The target is an SMI1/KNR4 family protein from an unclassified Ruminococcus, possibly a single domain of it: MNIAEKYMTDMELNEPSNPLEINKTEDKLKIKFPEQYKKFLLSHNGAEGSIGENSYLVIWSIEDIISLNEEYGVFEFTPEILYFGSDGGDMAYAFDRRNSAVKIVEIPFESISVNDAVTLSDDFDDFIKLIYNR

The starting binder is a nanobody: QVQLQESGGGLVQAGDSLRLSCTTSGSISSFIAMGWFRQAPGEEREFGASIARNGVTNYADSVKGRFTISRDNAKNTVYLQMNSLKAEDTAVYYCAAKQNYNRPFKESPDYWGQGTQVTVSS

Computed backbone of the complex, before any changes:
Amino acid sequence: MNIAEKYMTDMELNEPSNPLEINKTEDKLKIKFPEQYKKFLLSHNGAEGSIGENSYLVIWSIEDIISLNEEYGVFEFTPEILYFGSDGGDMAYAFDRRNSAVKIVEIPFESISVNDAVTLSDDFDDFIKLIYNR
Amino acid sequence: QVQLQESGGGLVQAGDSLRLSCTTSGSISSFIAMGWFRQAPGEEREFGASIARNGVTNYADSVKGRFTISRDNAKNTVYLQMNSLKAEDTAVYYCAAKQNYNRPFKESPDYWGQGTQVTVSS
């Protein structure tokens, strides 16, 4: 049973991405996306909606990732992280690449410092479970 | 109801400068990004410049170094300073705004102004 069938039943789920688009984006950004995140994108290229009883989640499509990070200054000010979604408000969810194992953090969109990031989980599926249970 | 009003367009000579203004009917801080697109005759509308609520600016390659976007929150106004204008800058310039972080501003603005004509003669 996949993560979307368990935890994302109230969300709008996009059509699948493809391996070529994902690999192209990894190459441009010089990042290895977590395997669970890539599996999610191959089933659903992004998602948006209510998750759990108290939360809202936006996961961006792979083709929007570079542009959104550029628009909010990630490459200039916080290149150690990469945004992949949001809470539908002012908090971004991001991959933190400061360590060899990529972790998932939250950080305000208006921040220009990685010191504002708060670690949420070690992988994508646990991130989804955490947001669902908030 | 959101309204975006451009002003400052006109006819100028190559090498001249021009400043466009875009005033919003509501608080400018309610938008996560604002900016400018342009459409030359027979062309598709293209991204020009943007400014995010956190102050980060972005420019299309064709205008980078010549155009500067800025914002005055007290006046609910975004400006586009266009320097070293060229004939190829001739276009209708549209102000645009975005209200959420769901998609890139340059791909999917939520609100548009009516446009202002800029004509650069050689």
């Amino acid at each position: 049973m996949n993560i979307a069938e368990k935890y994302m039943t109230d969300m709008e789920l996009n059509e699948p991405s493809n391996p070529l688009e994902i690999n192209k984006t990894e190459d441009k950004l010089k990042i290895k996306f977590p395997e669970q995140y890539k599996k999610f994108l191959l089933s659903h290229n992004g998602a948006e909606g209510s998750i759990g009883e108290n939360s809202y989640l936006v996961i961006w499509s792979i083709e929007d990732i570079i542009s959104l990070n550029e628009e909010y200054g990630v490459f200039e000010f916080t290149p150690e992280i990469l945004y992949f979604g949001s809470d539908g408000g002012d908090m971004a969810y991001a991959f933190d690449r400061r360590n060899s194992a990529v972790k998932i953090v939250e950080i305000p969109f208006e921040s220009i410092s990685v010191n504002d990031a708060v670690t949420l989980s070690d992988d994508f599926d646990d991130f989804i479970k955490l947001i669902y249970n908030r | 109801q959101v309204q975006l009003q451009e002003s400052g367009g006109g006819l100028v000579q190559a090498g001249d400068s021009l400043r466009l203004s875009c005033t919003t009917s509501g608080s400018i801080s309610s938008f996560i990004a604002m900016g400018w697109f342009r459409q030359a005759p027979g062309e598709e509308r293209e991204f020009g410049a943007s400014i995010a609520r956190n102050g980060v600016t972005n420019y299309a390659d064709s205008v980078k170094g010549r155009f500067t976007i800025s914002r005055d929150n007290a006046k609910n106004t975004v400006y586009l300073q266009m320097n070293s204008l060229k004939a190829e800058d001739t276009a209708v310039y549209y102000c645009a705004a975005k209200q959420n972080y769901n998609r890139p501003f340059k791909e999917s603005p939520d609100y548009w102004g009516q446009g202002t004509q800029v004509t650069v003669s050689s």

The site combines a helical stretch of the target, including L68, E70, E71 and Y72, with loops bearing W60, D90, F109 and E110, so acidic side chains sit among aromatic ones. The nanobody meets it mainly through its CDR2 and CDR3 loops. Residues are numbered sequentially along each chain, not by an antibody scheme. All structures and effects on binding are a prediction model's presumably reasonable guesses, not measurements.

## P104R

What happens when arginine replaces CDR3's P104, which rests against the target's D64, S67 and L68? The design is predicted to bind far worse than the start. It cannot be placed reliably on the target, so no contacts explain the result.

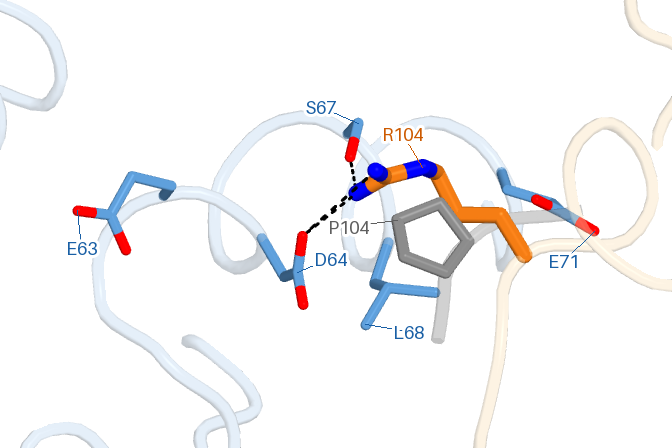
P104R near target E63, D64, S67, L68 and E71, with the old side chain gray, the new one orange and target residues blue. In every panel, a dashed line is a polar contact in that particular model; the discussion ignores those that don't recur across predictions.

## K98G/P104S

How does serine fare at that same position, along with glycine for CDR3's K98, which has no lasting target contact? The pair is predicted to boost binding and becomes the best design so far. S104 hydrogen-bonds to target E71, while G98 stays out of contact. Binder N54, N58 and Y101 gain backbone-mediated hydrogen bonds, and I32, A52 and V56 stop packing against target Y72. A more flexible loop may settle differently, though neither substitution can be credited alone.

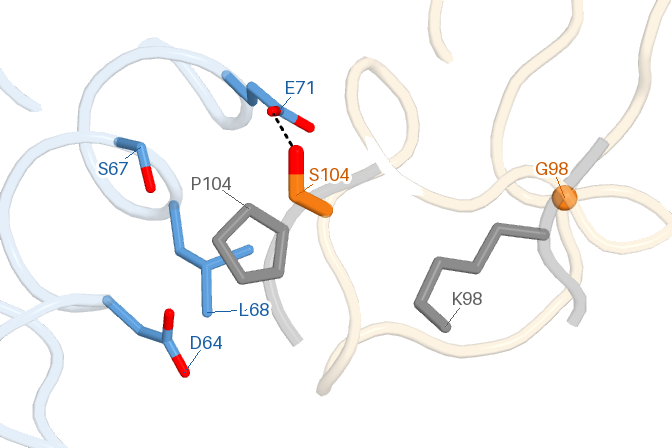
K98G/P104S with target D64, S67, L68 and E71.

## Y101W/F105Y

What if two CDR3 aromatics change together? Y101 lies against target Y72, D90 and F109 and hydrogen-bonds to E110, while the backbones of Y101 and F105 bond to target Y72 and E71, respectively. By the score, Y101W/F105Y is far inferior to the best design so far. No dependable arrangement emerges, and this design cannot separate the two effects.

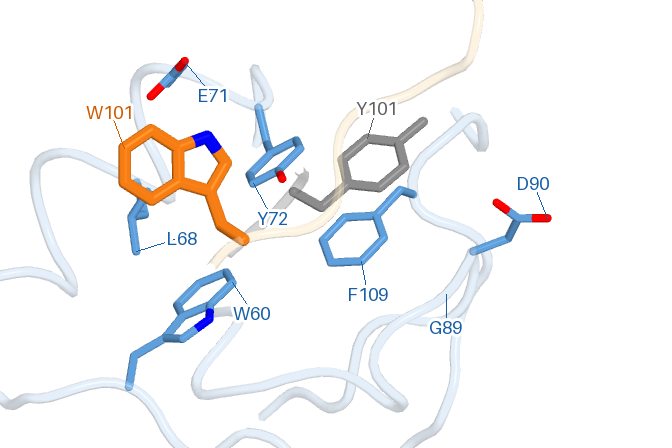
Y101W with target W60, L68, E71, Y72, G89, D90 and F109.

## S29I/S104P

What does restoring proline do at S104, the partner of target E71, when CDR1's noncontacting S29 also becomes isoleucine? The combination is predicted to diminish binding. P104 returns to target D64, S67 and L68, I29 makes no steady contact, and binder R53 loses its salt bridge to target D90. This suggests that serine contributes at 104, although the second substitution leaves some doubt.

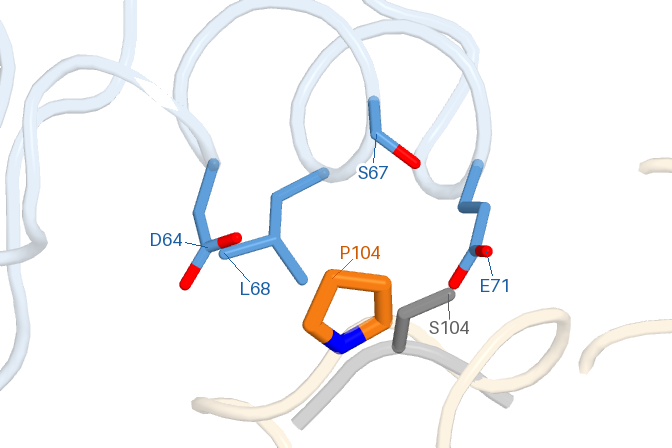
S104P with target D64, S67, L68 and E71.

## Y101I/N102I

How do isoleucines fare in place of Y101 and N102? Beside the tyrosine's contacts with target Y72, D90, F109 and E110, N102 touches target V58 and hydrogen-bonds to W60 and S86. The change is predicted to be strongly deleterious, and the model finds no convincing complex. Branched hydrocarbon side chains probably suit this partly polar patch poorly, since they cannot form hydrogen bonds.

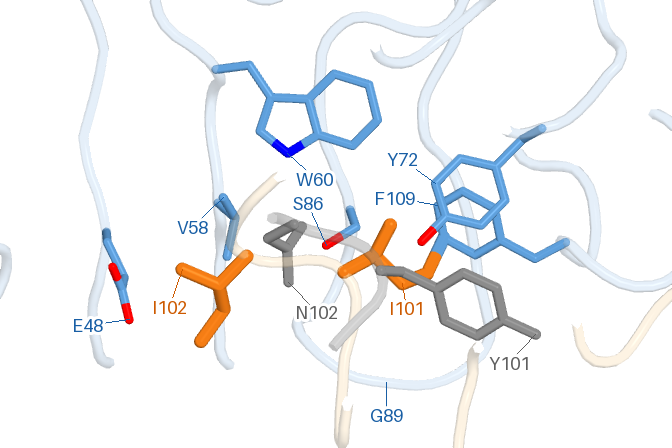
Y101I/N102I with target E48, V58, W60, Y72, S86, G89 and F109.

## R53Q

What is the effect of glutamine at CDR2's R53, which forms salt bridges with target D90 and E110? The design is predicted to bind worse. Q53 still leans on E110, but both salt bridges disappear, as does binder N54's bond to the E110 backbone. A neutral amide is likely a poorer partner for this acidic pair.

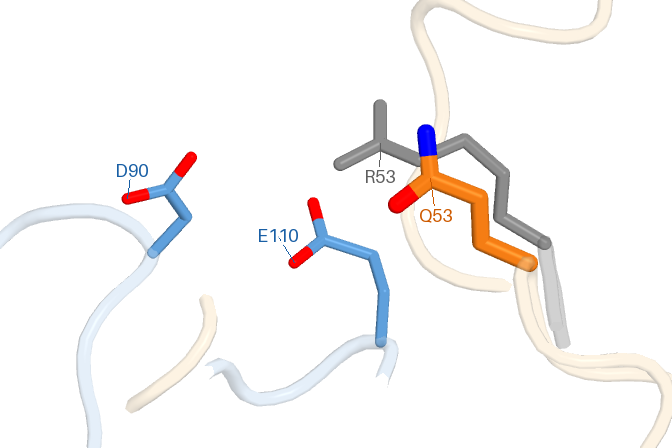
R53Q with target D90 and E110.

## Y101W

What does tryptophan do by itself at Y101, amid target Y72, D90, F109 and E110? It is predicted to diminish binding sharply. The nanobody shifts, W101 only grazes target W60, and binder N54 loses its bond to the backbone of target E110. The double ring seems too bulky for the tyrosine's place, which could be enough to explain the Y101W/F105Y result.

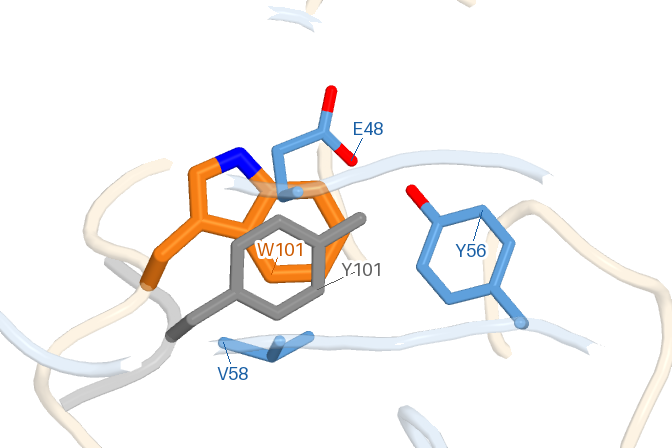
Y101W with target E48, Y56 and V58, the old binder laid onto the new pose.

## F105Y

And what does tyrosine do by itself at F105, whose backbone bonds to target E71? This design is inferior by the score. The backbone bond persists and the added hydroxyl finds no target partner, so the contacts do not explain the decline.

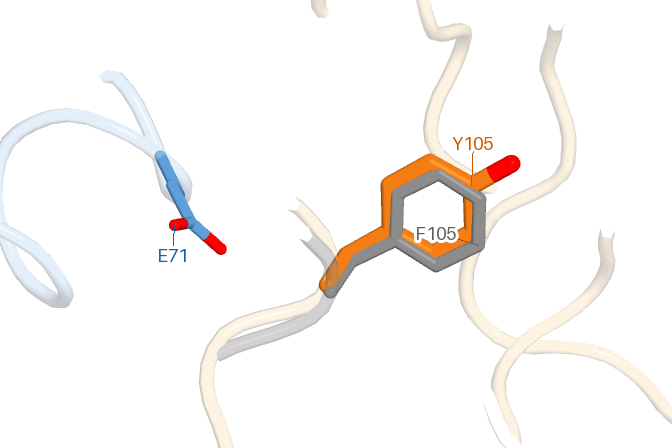
F105Y with target E71.

## A52L

What happens when leucine replaces CDR2's A52, which now lacks a steady target contact? The substitution is predicted to be beneficial and joins K98G/P104S in the best design so far. L52 lies against target Y72. Its longer nonpolar side chain probably fills a gap beside the ring that alanine cannot span.

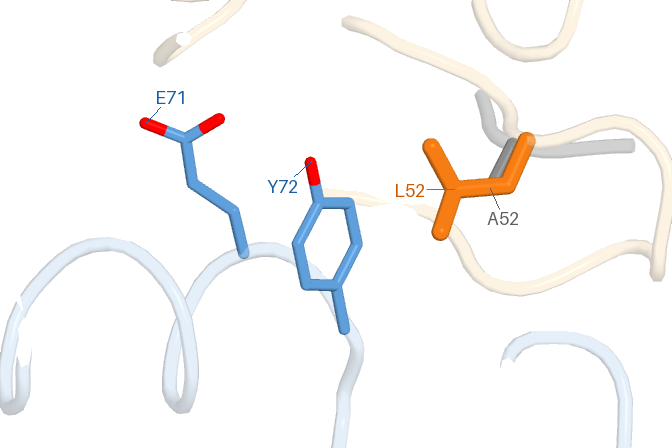
A52L with target E71 and Y72.

## N102T/K106D

How does CDR3 respond to threonine at N102, which contacts target V58, W60 and S86, plus aspartate at K106, which rests on target E71? The design is predicted to bind far worse. T102 keeps the V58 and S86 contacts but lacks the hydrogen bond to W60, and D106 brings a negative charge close to E71. Binder R53 also loses its bridge to target D90. Repulsion and the missing bonds may both contribute.

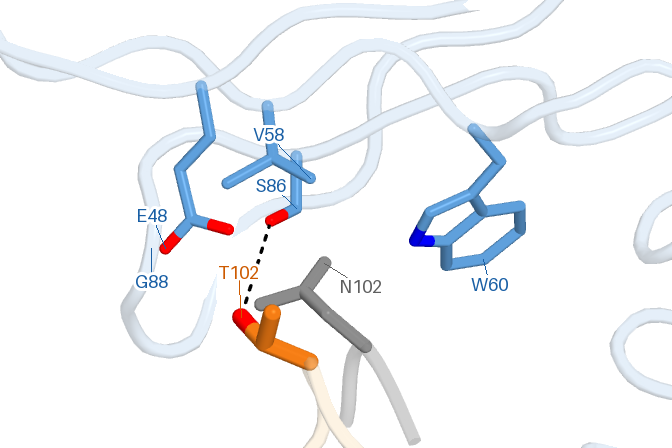
N102T with target E48, V58, W60, S86 and G88.

## Y101F

What if Y101 gives up only its hydroxyl, the group that bonds to target E110? Y101F is predicted to diminish binding. The ring still meets target Y72, D90 and F109 and also lies against G89 and E110, but the hydroxyl's bond is gone, along with binder R53's bridge to D90. Added packing apparently does not repay those polar interactions.

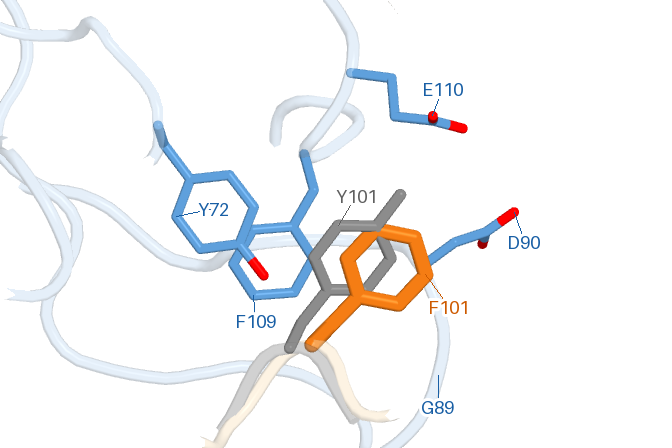
Y101F with target Y72, G89, D90, F109 and E110.

## S104R

How does arginine fare at 104 when it replaces the serine bonded to target E71? By the score, the design is far inferior. R104 forms a salt bridge with target D64, hydrogen-bonds to S67 and the E63 backbone, and touches L68, so its new contacts do not account for the result. Losing the E71 bond and accommodating a long side chain may cost more than they provide.

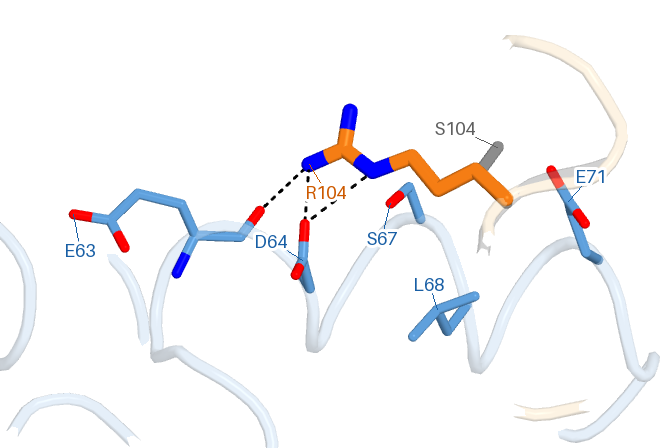
S104R with target E63, D64, S67, L68 and E71.

## Y101E

What does glutamate do where Y101 meets target Y72, D90, F109 and E110? It is predicted to be strongly deleterious. E101 retains the backbone bond to Y72 and the contact with F109, but loses the bond to E110 and puts a carboxylate near D90. Repulsion probably compounds the loss of the ring.

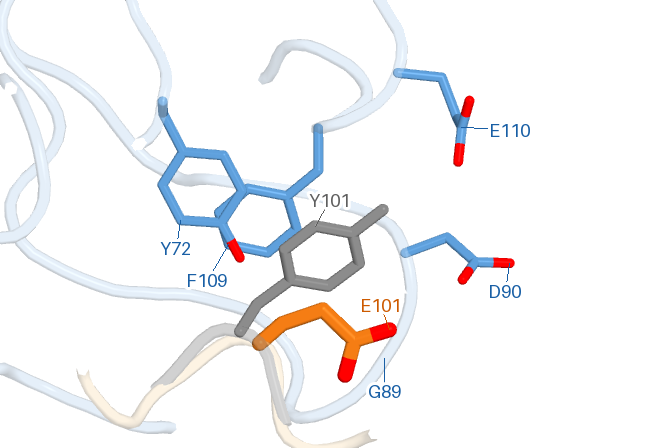
Y101E with target Y72, G89, D90, F109 and E110.

## L52F

What if L52, lying against target Y72, becomes phenylalanine? The substitution is predicted to be roughly neutral, and leucine stays. F52 touches both E71 and Y72 on the target, which suggests room for a larger hydrophobic group but no clear reward for it.

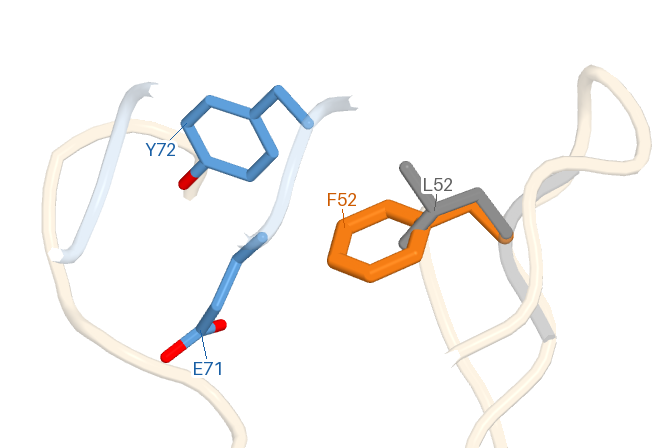
L52F with target E71 and Y72.

## R53K/N54Y

How does CDR2 fare with lysine at R53, which bridges target D90 and E110, and tyrosine at N54, which bonds to the E110 backbone? The pair is predicted to diminish binding greatly. K53 merely brushes E110, and Y54 rests against it without the hydrogen bond. Lysine may be unable to span both acids as arginine's broad tip does, but the tyrosine could also be responsible.

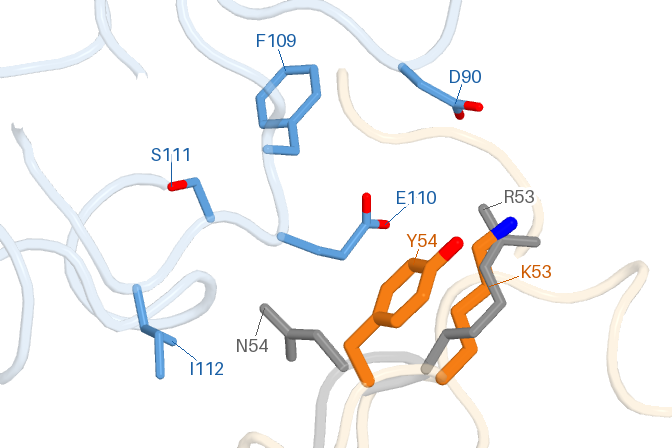
R53K/N54Y with target D90, F109, E110, S111 and I112.

## I32L/S104D

What follows from leucine at CDR1's I32, which skims target Y72, together with aspartate at S104, the partner of target E71? The design is predicted to bind far worse. L32 hardly reaches target E110, while D104 bonds to target S67 and touches L68 but sits near the like-charged E71. Binder R53 loses its bridge to target D90, and binder K106 its contact with E71. Repulsion is a plausible cause, though it is not isolated here.

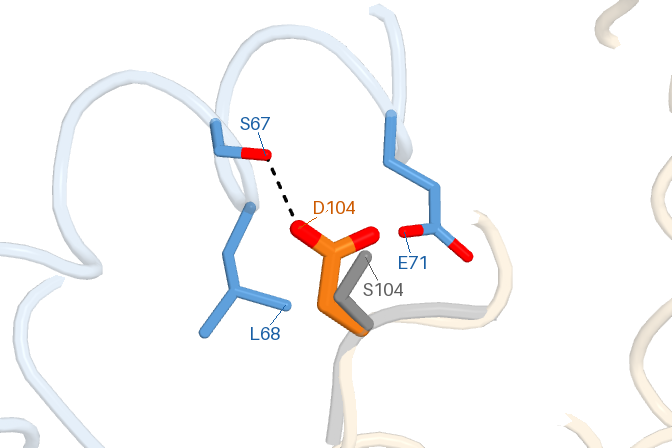
S104D with target S67, L68 and E71.

## Y101M

How does flexible methionine compare with Y101 among target Y72, D90, F109 and E110? It is inferior by the score. M101 keeps the backbone bond to Y72 and touches D90 and F109, but no longer packs against Y72 or bonds to E110. Binder R53's bridge to D90 also goes. Methionine seems to supply only part of the ring's packing and none of the hydroxyl's chemistry.

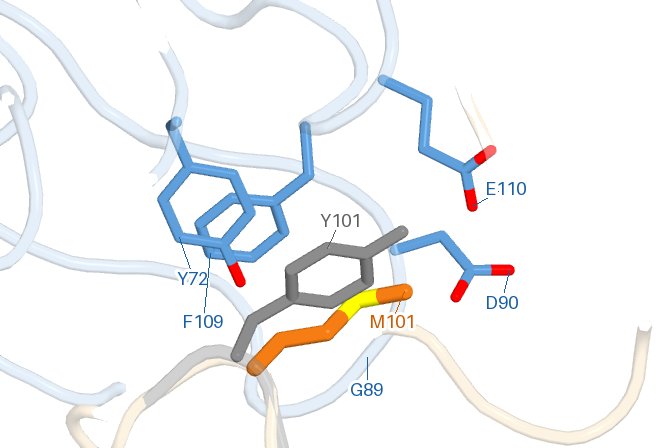
Y101M with target Y72, G89, D90, F109 and E110.

## L52D

What happens when aspartate replaces L52 against target Y72? The substitution is predicted to be strongly deleterious. D52 makes only glancing contact with target E71 and Y72, and binder R53, N54 and N58 each lose an interaction. A short, charged side chain probably cannot cover the ring and is unwelcome beside E71.

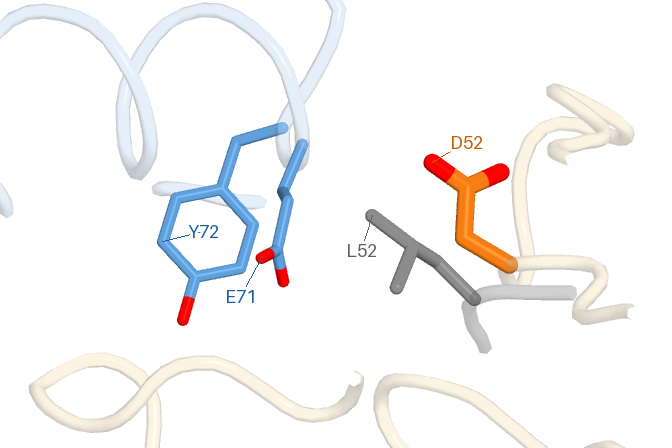
L52D with target E71 and Y72.

## What the predictions favor

The best design overall carries A52L/K98G/P104S, has a confidently modelled interface, and is predicted to bind far better than the start: QVQLQESGGGLVQAGDSLRLSCTTSGSISSFIAMGWFRQAPGEEREFGASILRNGVTNYADSVKGRFTISRDNAKNTVYLQMNSLKAEDTAVYYCAAGQNYNRSFKESPDYWGQGTQVTVSS

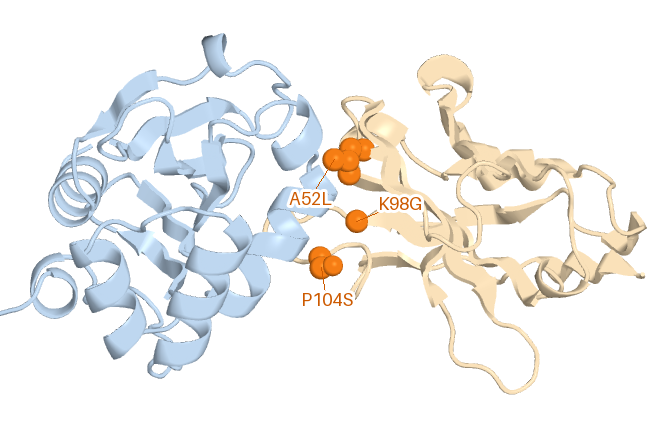
The final complex, target pale blue and binder pale orange, with side chains that differ from the start as orange spheres.

In CDR2, the predictions favor a sizeable hydrophobic residue at 52 against target Y72, with leucine and phenylalanine about equal. Arginine at 53 pairs with target D90 and E110, while binder N54 and N58 hydrogen-bond to the target's backbone.

In CDR3, they favor tyrosine at 101, whose ring fits among target Y72, D90 and F109 and whose hydroxyl reaches E110. Phenylalanine and methionine are predicted to bind worse there, and tryptophan and glutamate far worse. Phenylalanine is preferred to tyrosine at 105 for reasons the contacts leave open. On evidence mostly from paired substitutions, the predictions also favor asparagine at 102 for target W60 and S86, and a small, neutral serine at 104 with lysine at 106 beside target E71. Glycine at 98 accompanies the serine, but its own contribution is unknown.

The things to avoid are negative charge facing this acidic site, oversized side chains at 101 or 104, and changes that disturb the binder's R53 salt bridges. Additional contacts alone do not ensure better predicted binding.